# Designing a minibinder against a Xanthomonadaceae redoxin

A tryptophan on a helix, with valines and isoleucines nearby, marks the site studied here. The target is a redoxin family protein from Xanthomonadaceae, possibly a single domain of it, and the minibinder has 94 residues. Every structure and outcome below is computed, not measured.

Target sequence: MLVEFWTYTCSNCLNVAPYVHQWHARYAPQGLRVIGVHTPEFAHEGLPGNVRKAIARLDITWPVVQDNQYRIWNAWGNRFWPALYLLDRQGRVVYRHYGEGDYARTESEIQRLLASP

Starting binder: GFTITIYFPAGVPVEKILKDVRKFMKLFFKELKKEYAGDEDDEDLEESLKKSKKAEKKFEKKAKKNPNEMQELVLDILNDKDAKAFVKAMKLLN

The predicted pose of the binder on its target:
Amino acid sequence: MLVEFWTYTCSNCLNVAPYVHQWHARYAPQGLRVIGVHTPEFAHEGLPGNVRKAIARLDITWPVVQDNQYRIWNAWGNRFWPALYLLDRQGRVVYRHYGEGDYARTESEIQRLLASP
Amino acid sequence: GFTITIYFPAGVPVEKILKDVRKFMKLFFKELKKEYAGDEDDEDLEESLKKSKKAEKKFEKKAKKNPNEMQELVLDILNDKDAKAFVKAMKLLN
């Protein structure tokens, strides 16, 4: 399972979005599951309908969990937008990345996870 | 307590994605329980279970009628009992 913390006004998150789309399209047939966690940086980002519009605008095809009160953010101990967490079948974090970049490494870790029994 | 809204993208079978969301929410509530031990206790589990079942049933009915629209599932999480009720109710709907 790949979990992405994001907010729709974050330029670094928008730069990561094409790679998450690519990984979802490429690896979902192989068992990768993608979950977006939208945690607002500014209050208006959590307003009803704003996240829905952003999901449609960005053509997001995976489920998005709205975390307006930082409950998921704090439970994961997250500190950055964007953040990627790769979970194994037991729900353990086996890889994490903060910010943009390192896309080849992130993809390698996805492939390694999918090859694991 | 807090509220979580879950957006389900249009044109994707809700039942398939719902499994993934349940797994994620179970992992989240497991982490949340570690942080909230002793803070938000003693809600009626039976009432929480009824509330979760009603919300999930209403969501599935709406999603089946509107498969080409983005669907929203709203969860009000008051304590650990609400989290456990959500996971149990999702298993019963399968």

Mutations are always in the binder. Each variant is made from, and compared with, the best design so far, called the template.

## Helix 1 and the strand edge

Does Phe24Lys make this a better binder?

Prediction: No, a worse one. In the template, Phe24 of binder helix 1 lies against the target's Met1, Val3, Ile35, Val37, Val65, Ile72 and Trp76. The lysine variant cannot be placed reliably, probably because this greasy patch offers nothing to offset a buried charge.

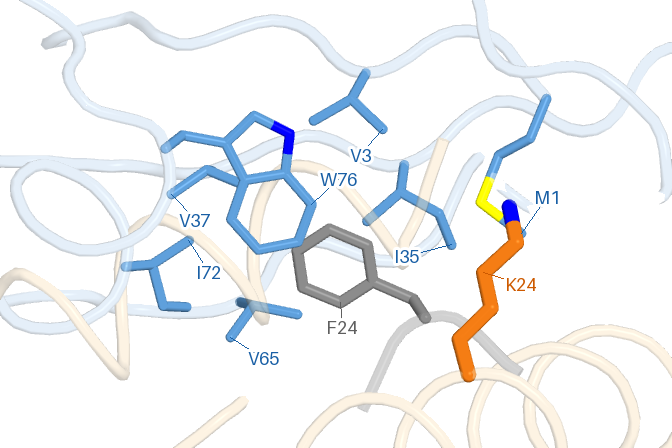
Phe24Lys laid onto the template's pose, with the old side chain gray, the new one orange and target residues, including Val65, Ile72 and Trp76, blue. These views use one predicted model apiece and draw its polar contacts as dashes; some don't hold up in repeat predictions, and the text doesn't count them.

Would Phe2His/Tyr7Arg/Met70Arg improve the binder?

Prediction: Probably not; it looks worse. On binder strand 1, Phe2 touches target Arg71, while Tyr7 rests against target Val51, Arg52 and Ile55 and hydrogen-bonds to Val64 and Gln66. The binder's loop residue Met70 also meets Arg52 and Ile55. The variant's binding mode is uncertain. New arginines beside Arg52 may be repelled, though no mutation is isolated.

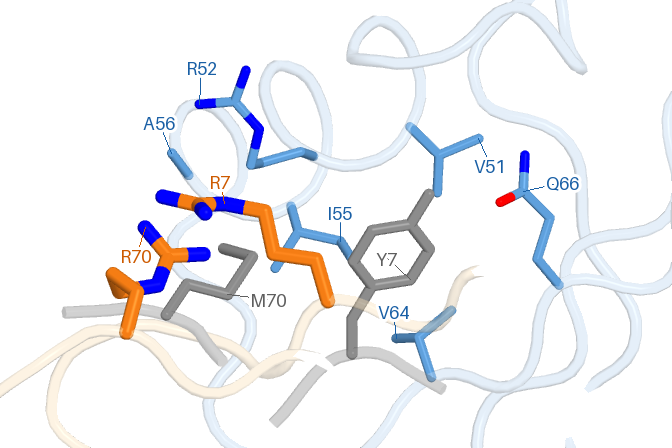
Tyr7Arg and Met70Arg laid onto the template's pose, near target Val51, Arg52, Ile55 and Gln66.

Should we worry that Phe24Ser/Phe28Gly might wreck binding?

Prediction: Yes, binding is expected to worsen. Phe28, a helical turn from Phe24, covers target Arg71, Ile72, Ala75 and Trp76. Without these rings, no trustworthy arrangement emerges. The small replacements likely leave the patch unfilled, and glycine may also loosen the helix.

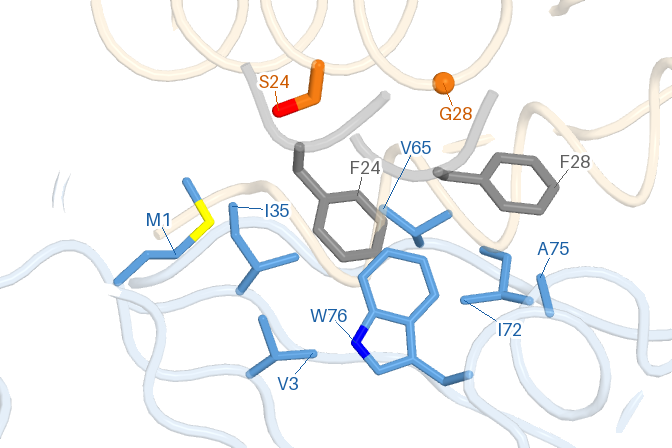
Phe24Ser/Phe28Gly laid onto the template's pose, by target Val65, Ile72, Ala75 and Trp76.

Up, down or flat: how does Ile17Leu/Glu31Phe affect binding?

Prediction: Flat. On binder helix 1, Leu17 keeps isoleucine's contact with target Pro63, and position 31 trades target Ala75 for Trp76. Binder Pro9 also reaches target Ile60. The added hydrophobic contact brings no clear benefit, and the template stays.

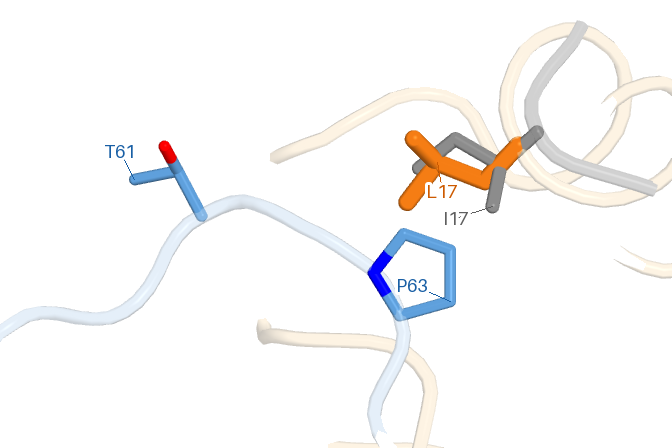
Ile17Leu beside target Thr61 and Pro63.

After Met70Ala, how well does the binder bind?

Prediction: Probably less well than before. Methionine lies across target Arg52 and Ile55, whereas the alanine variant has no dependable placement. A methyl group is presumably too short to cover these helical side chains.

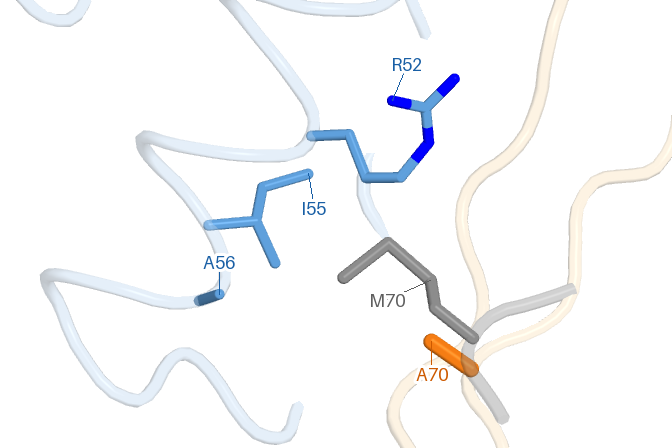
Met70Ala near target Arg52, Ile55 and Ala56.

## Strand 1 and helix 3

Is Thr5Ile/Leu92Tyr expected to increase affinity?

Prediction: Yes, an increase is expected. Ile5 keeps the strand's backbone hydrogen bond to target Gln66 and adds contact with target Pro48. On binder helix 3, Leu92 has no consistent partner, but the larger Tyr92 reaches target Gln90 and Gly91.

The binder also shifts. Its Phe86 and Met90 meet target Val65 and its Lys91 meets target Trp76, while helix 1 gives up contacts with target Pro63 and Arg33. The gain may come from this reseating. The variant becomes the template.

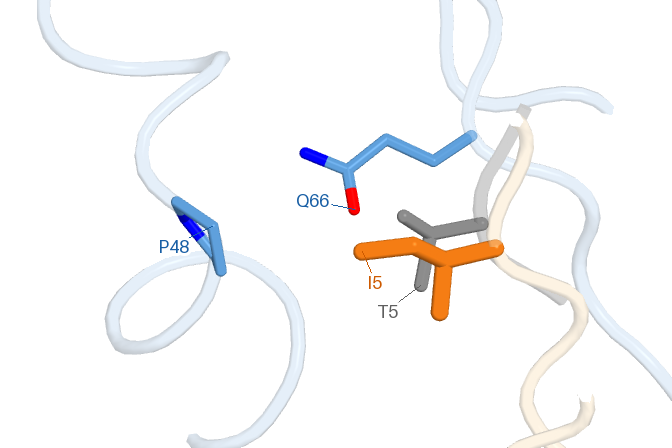
Thr5Ile beside target Pro48 and Gln66.

Does Ile5Thr/Met70Phe make this a better binder?

Prediction: No, a worse one. Thr5 retains the backbone bond to target Gln66 but loses Pro48. Phe70 still touches target Arg52 and Ile55, yet binder Glu72 loses its salt bridge to Arg52, and binder Tyr92 leaves target Gly91. A rigid ring may fit here less well than flexible methionine.

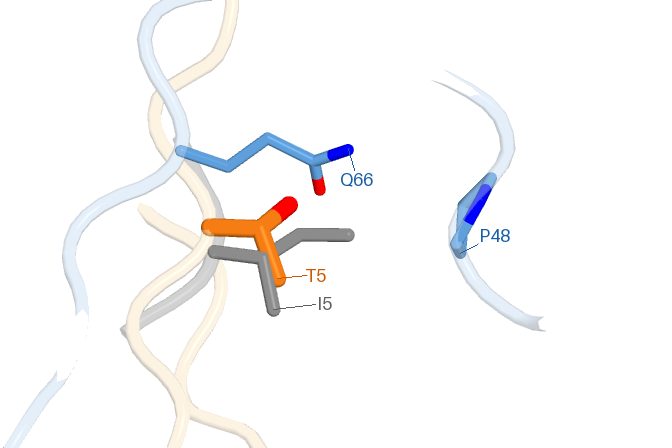
Ile5Thr beside target Pro48 and Gln66.

Would Phe2Glu/Ala83Leu improve the binder?

Prediction: Probably, yes. Glu2 keeps phenylalanine's contacts with target Gln69 and Arg71 and adds a salt bridge to the arginine. On binder helix 3, Ala83 only grazes Arg71, whereas Leu83 rests against it. Arginine offers both a charged tip and a nonpolar stem, so either mutation could help. Both are carried forward.

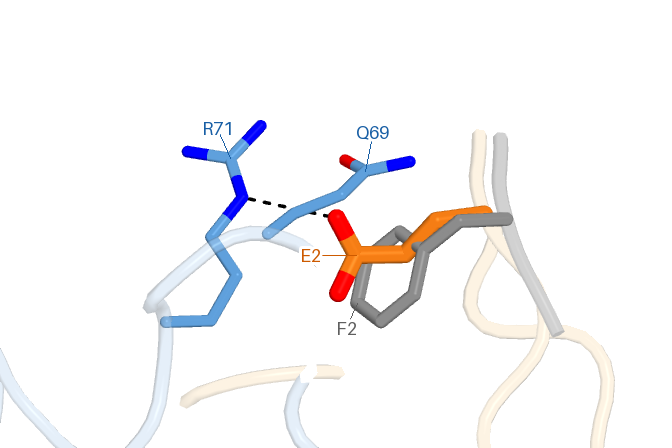
Phe2Glu beside target Gln69 and Arg71.

Is there reason to fear that Met70Asp/Glu72Pro/Met90Gln spoils binding?

Prediction: Yes, binding is expected to worsen greatly. In the template, Met70 covers target Arg52 and Ile55, Glu72 pairs with Arg52, and Met90 touches target Ile72. The variant cannot be positioned with confidence. Polar groups replace hydrophobic ones, and proline removes a charge and may distort binder strand 2; any of these could contribute.

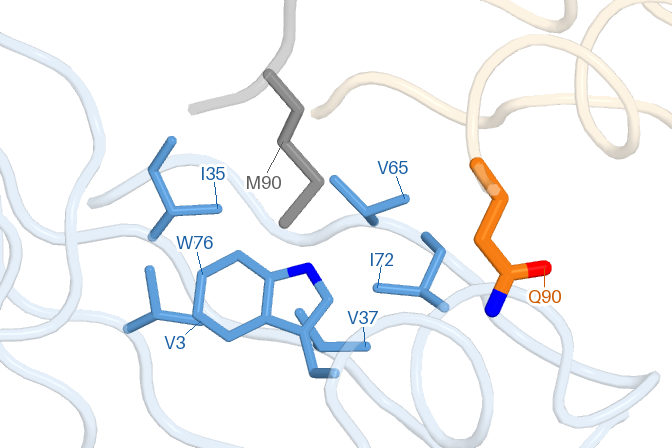
Met90Gln laid onto the template's pose, among target Val3, Val65, Ile72 and Trp76.

Up, down or flat: what does Ile5Thr do on its own?

Prediction: Up. The contact with target Pro48 goes, the backbone bond to Gln66 stays, and binder Met90 gains target Val3. Threonine suits strands and tolerates water, though the contacts do not fully explain the gain. In hindsight, Tyr92 likely drove the earlier improvement and Phe70 the subsequent loss, although the template has changed since. Thr5 is kept.

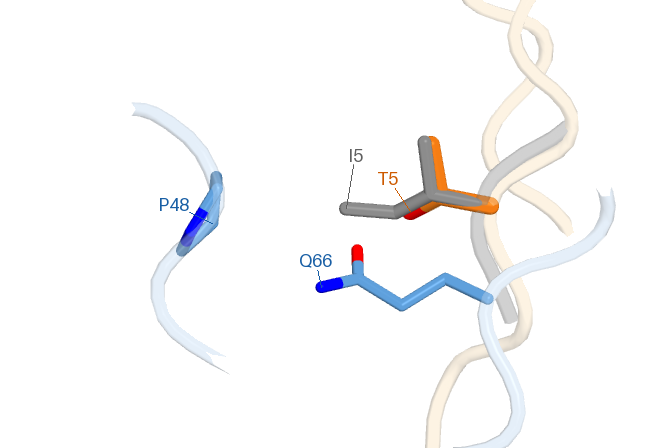
The single mutation Ile5Thr, with target Pro48 and Gln66.

After Leu83Met/Tyr92Leu/Leu93Phe, how well does the binder bind?

Prediction: Probably better than before. Met83 still meets target Arg71, and Leu92 keeps target Gln90 but drops Gly91. In the binder's tail, Leu93 touches target Met1 and Arg33; Phe93 instead lies against Arg33 and Ile35 and hydrogen-bonds to Arg33 through its backbone. Target Ile72 exchanges binder Phe86 for Met90. The ring may anchor the tail, but the credit cannot be divided. All three mutations enter the template.

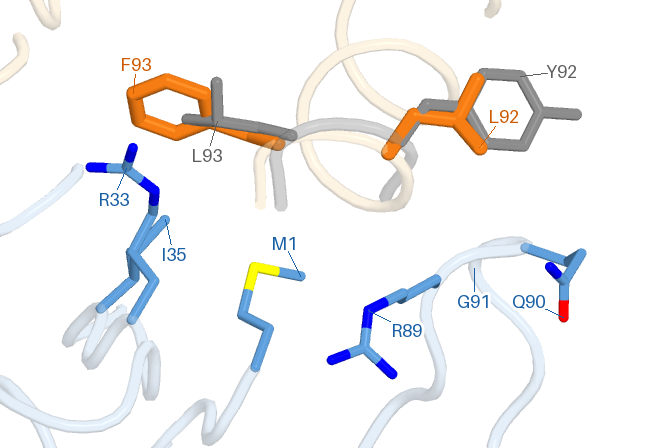
Leu93Phe and Tyr92Leu near target Arg33, Ile35, Gln90 and Gly91.

## The loops and the rim of the site

Is Pro9Ile/Phe93Asp expected to increase affinity?

Prediction: No; a large decrease is expected. Pro9, in the loop after binder strand 1, nestles against target Ile55, Ile60, Thr61 and Trp62, and isoleucine loses Trp62. Asp93 forms a salt bridge with target Arg33 but gives up the ring's packing and the backbone bond. Binder Val12 and Met90 also lose target Thr61 and Val3, respectively. The new charge pair apparently cannot make up for these losses.

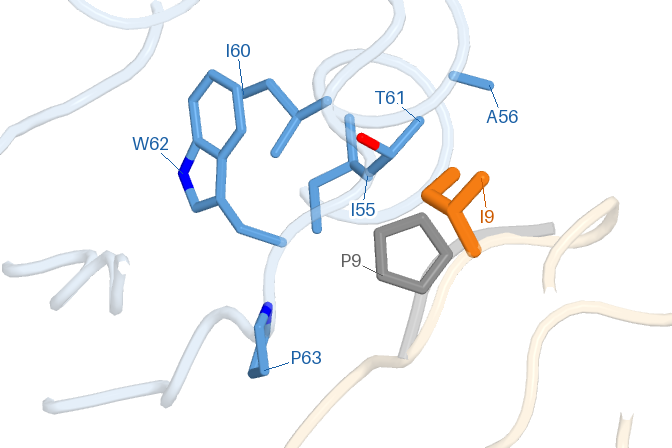
Pro9Ile by target Ile55, Ile60, Thr61 and Trp62.

Does Pro9Glu/Asn94Ser make this a better binder?

Prediction: No, a worse one. Of proline's target partners, Glu9 keeps only Ile60. At the binder's tip, Ser94 retains the backbone bond to target Arg33 but loses asparagine's hydrogen bond and packing with target Arg89. Either the charge in a largely nonpolar spot or the shorter terminal side chain could be responsible.

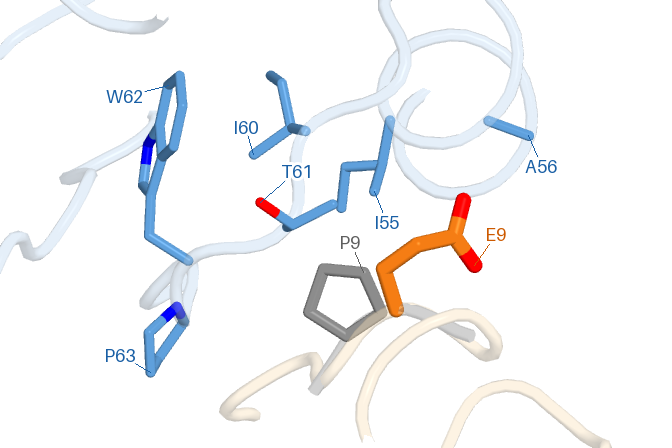
Pro9Glu near target Ile55, Ile60 and Trp62.

Would Thr5Gln/Ile6Asp/Val87Trp improve the binder?

Prediction: Probably not; it looks far worse. In the template, Thr5 pairs with the backbone of target Gln66, Ile6 touches target Val65, and Val87 on helix 3 meets target Ala75. The variant's docking is unresolved. Aspartate is a poor strand former and a poor neighbor for valine, while tryptophan may be too bulky.

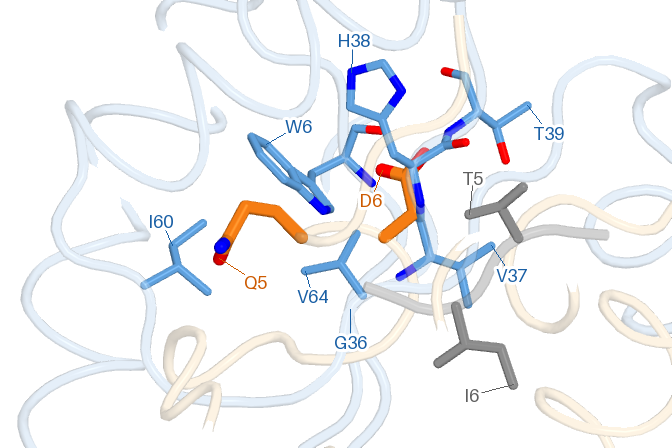
Thr5Gln and Ile6Asp laid onto the template's pose, with target Val37, His38 and Val64 among the residues drawn.

Should we worry that Glu2Phe/Arg22Lys might damage binding?

Prediction: No, it seems to leave binding alone. Phe2 touches target Gln69 and Arg71 without glutamate's salt bridge, and position 22 on binder helix 1 has no lasting target contact with either side chain. The bridge looks dispensable, hinting that Leu83 mattered more in the earlier pairing. The template keeps Glu2 and Arg22.

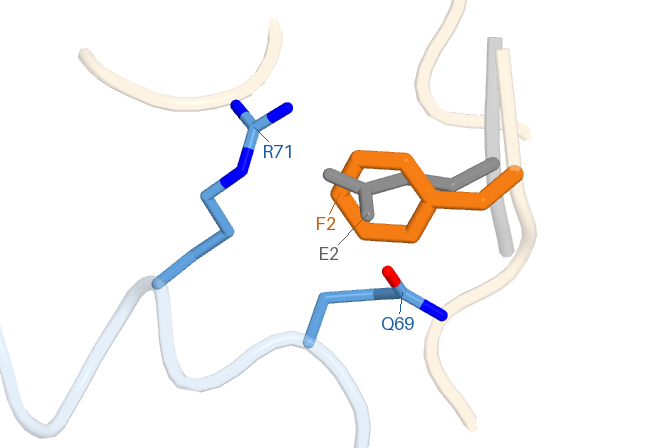
Glu2Phe beside target Gln69 and Arg71.

Up, down or flat: how does Asp80Tyr affect binding?

Prediction: Flat. Asp80 on binder helix 3 forms a salt bridge with target Arg71, while tyrosine finds no regular partner. This bridge may add little because water competes for it, or because binder Glu2 already pairs with that arginine. Asp80 stays.

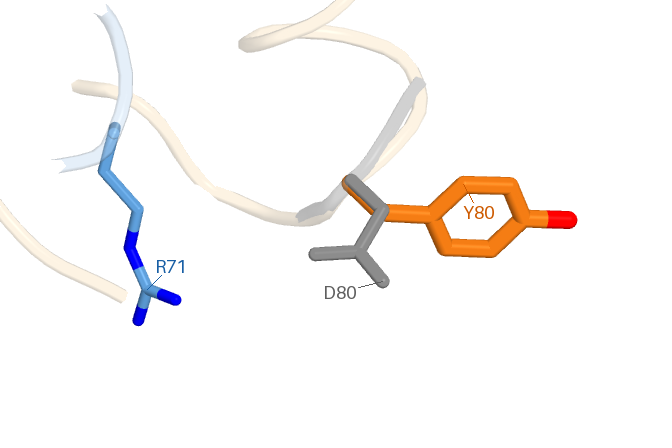
Asp80Tyr near target Arg71.

After Pro9Glu/Asn94Asp, how well does the binder bind?

Prediction: Probably less well than before. Glu9 touches target Ile55 and Ile60 but loses Thr61 and Trp62, and it sits near the like charge of target Asp59. Asp94 keeps the backbone bond to target Arg33 and swaps asparagine's contacts with target Arg89 for a salt bridge. Binder Phe93 loses target Ile35, while Phe86 regains target Ile72. Glu9 is a suspect in both variants that carry it, but both also replace Asn94.

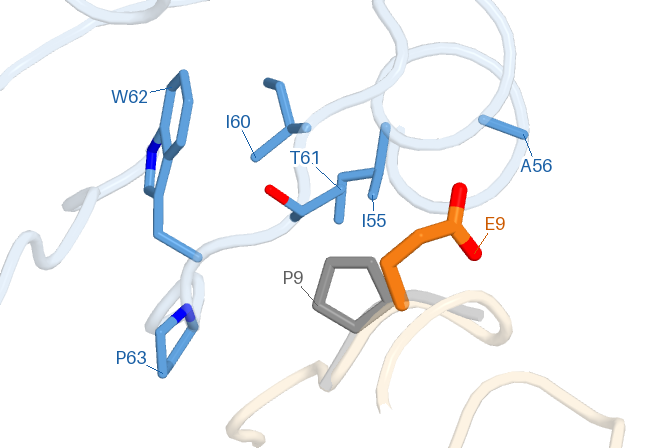
Pro9Glu by target Ile55, Ile60, Thr61 and Trp62.

Is Pro9Leu/Phe93Gly expected to increase affinity?

Prediction: No; a large decrease is expected. Leu9 holds only target Thr61. Gly93 keeps the backbone bond to target Arg33 but has no side chain to cover Arg33 and Ile35. Binder Tyr7 and Val12 lose packing with target Val64 and Thr61, respectively, and new contacts from binder Phe86 and Asn94 do not appear to compensate. Again, a steep drop accompanies both a bulkier residue 9 and the loss of Phe93.

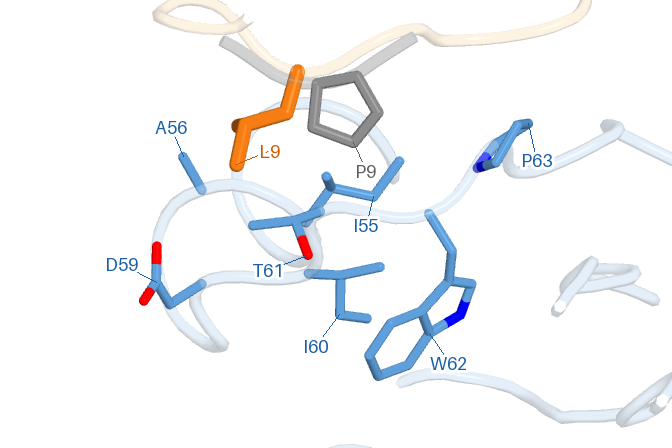
Pro9Leu near target Ile55, Asp59, Thr61 and Trp62.

Does Pro9Ala make this a better binder?

Prediction: No, it is about the same. Alanine merely brushes target Ile55, Ile60 and Thr61 and leaves Trp62, so proline's close packing seems unnecessary. The earlier losses more likely reflect the mutations at binder positions 93 and 94, or a poor fit of larger or charged residues at 9. Pro9 stays.

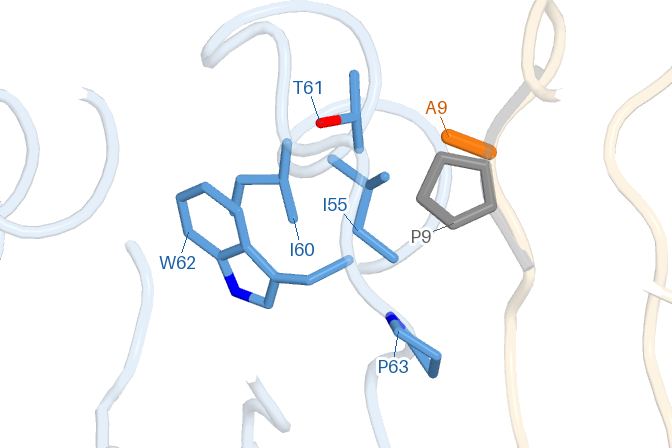
Pro9Ala by target Ile55, Ile60, Thr61 and Trp62.

## The interface as a whole

The best design carries Phe2Glu/Ala83Met/Leu93Phe, with positions 5 and 92 back at their starting residues. It is predicted to bind far better than the starting binder, with a confidently modelled interface.

Best binder: GETITIYFPAGVPVEKILKDVRKFMKLFFKELKKEYAGDEDDEDLEESLKKSKKAEKKFEKKAKKNPNEMQELVLDILNDKDMKAFVKAMKLFN

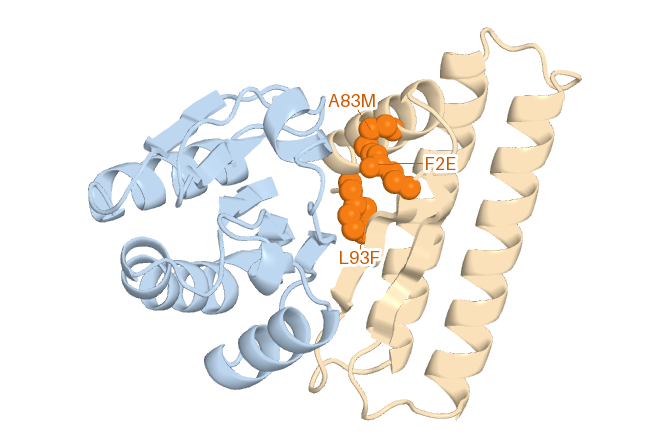
The whole complex, with the target pale blue, the binder pale orange and side chains that differ from the start as orange spheres.

The predictions favor a binder strand paired with the backbone of target Val64 and Gln66. It carries threonine at 5, a hydrophobic residue at 6 against target Val65, and tyrosine at 7 against target Val51, Arg52 and Ile55. Alongside it, binder Met70 fares better than the smaller, aromatic or charged replacements tried, and binder Glu72 pairs with target Arg52.

They also favor nonpolar cover for the target patch around Val3, Val65, Ile72 and Trp76. Binder Phe24 and Phe28 supply it at the start; in the best design, helix 3 does, through Phe86, Val87, Met90 and the stem of Lys91. A longer nonpolar side chain at binder position 83 appears to suit target Arg71. In the tail, the favored residues are Phe93 against target Arg33 and Ile35, and Asn94 beside target Arg89, though neither is tested alone.

Binder positions 2 and 80 tolerate losing their salt bridges individually, and position 9 accepts proline or alanine. The predictions argue against putting charge on the hydrophobic patch, placing arginines beside target Arg52, enlarging residue 9 while changing the tail, and trading close packing for a salt bridge.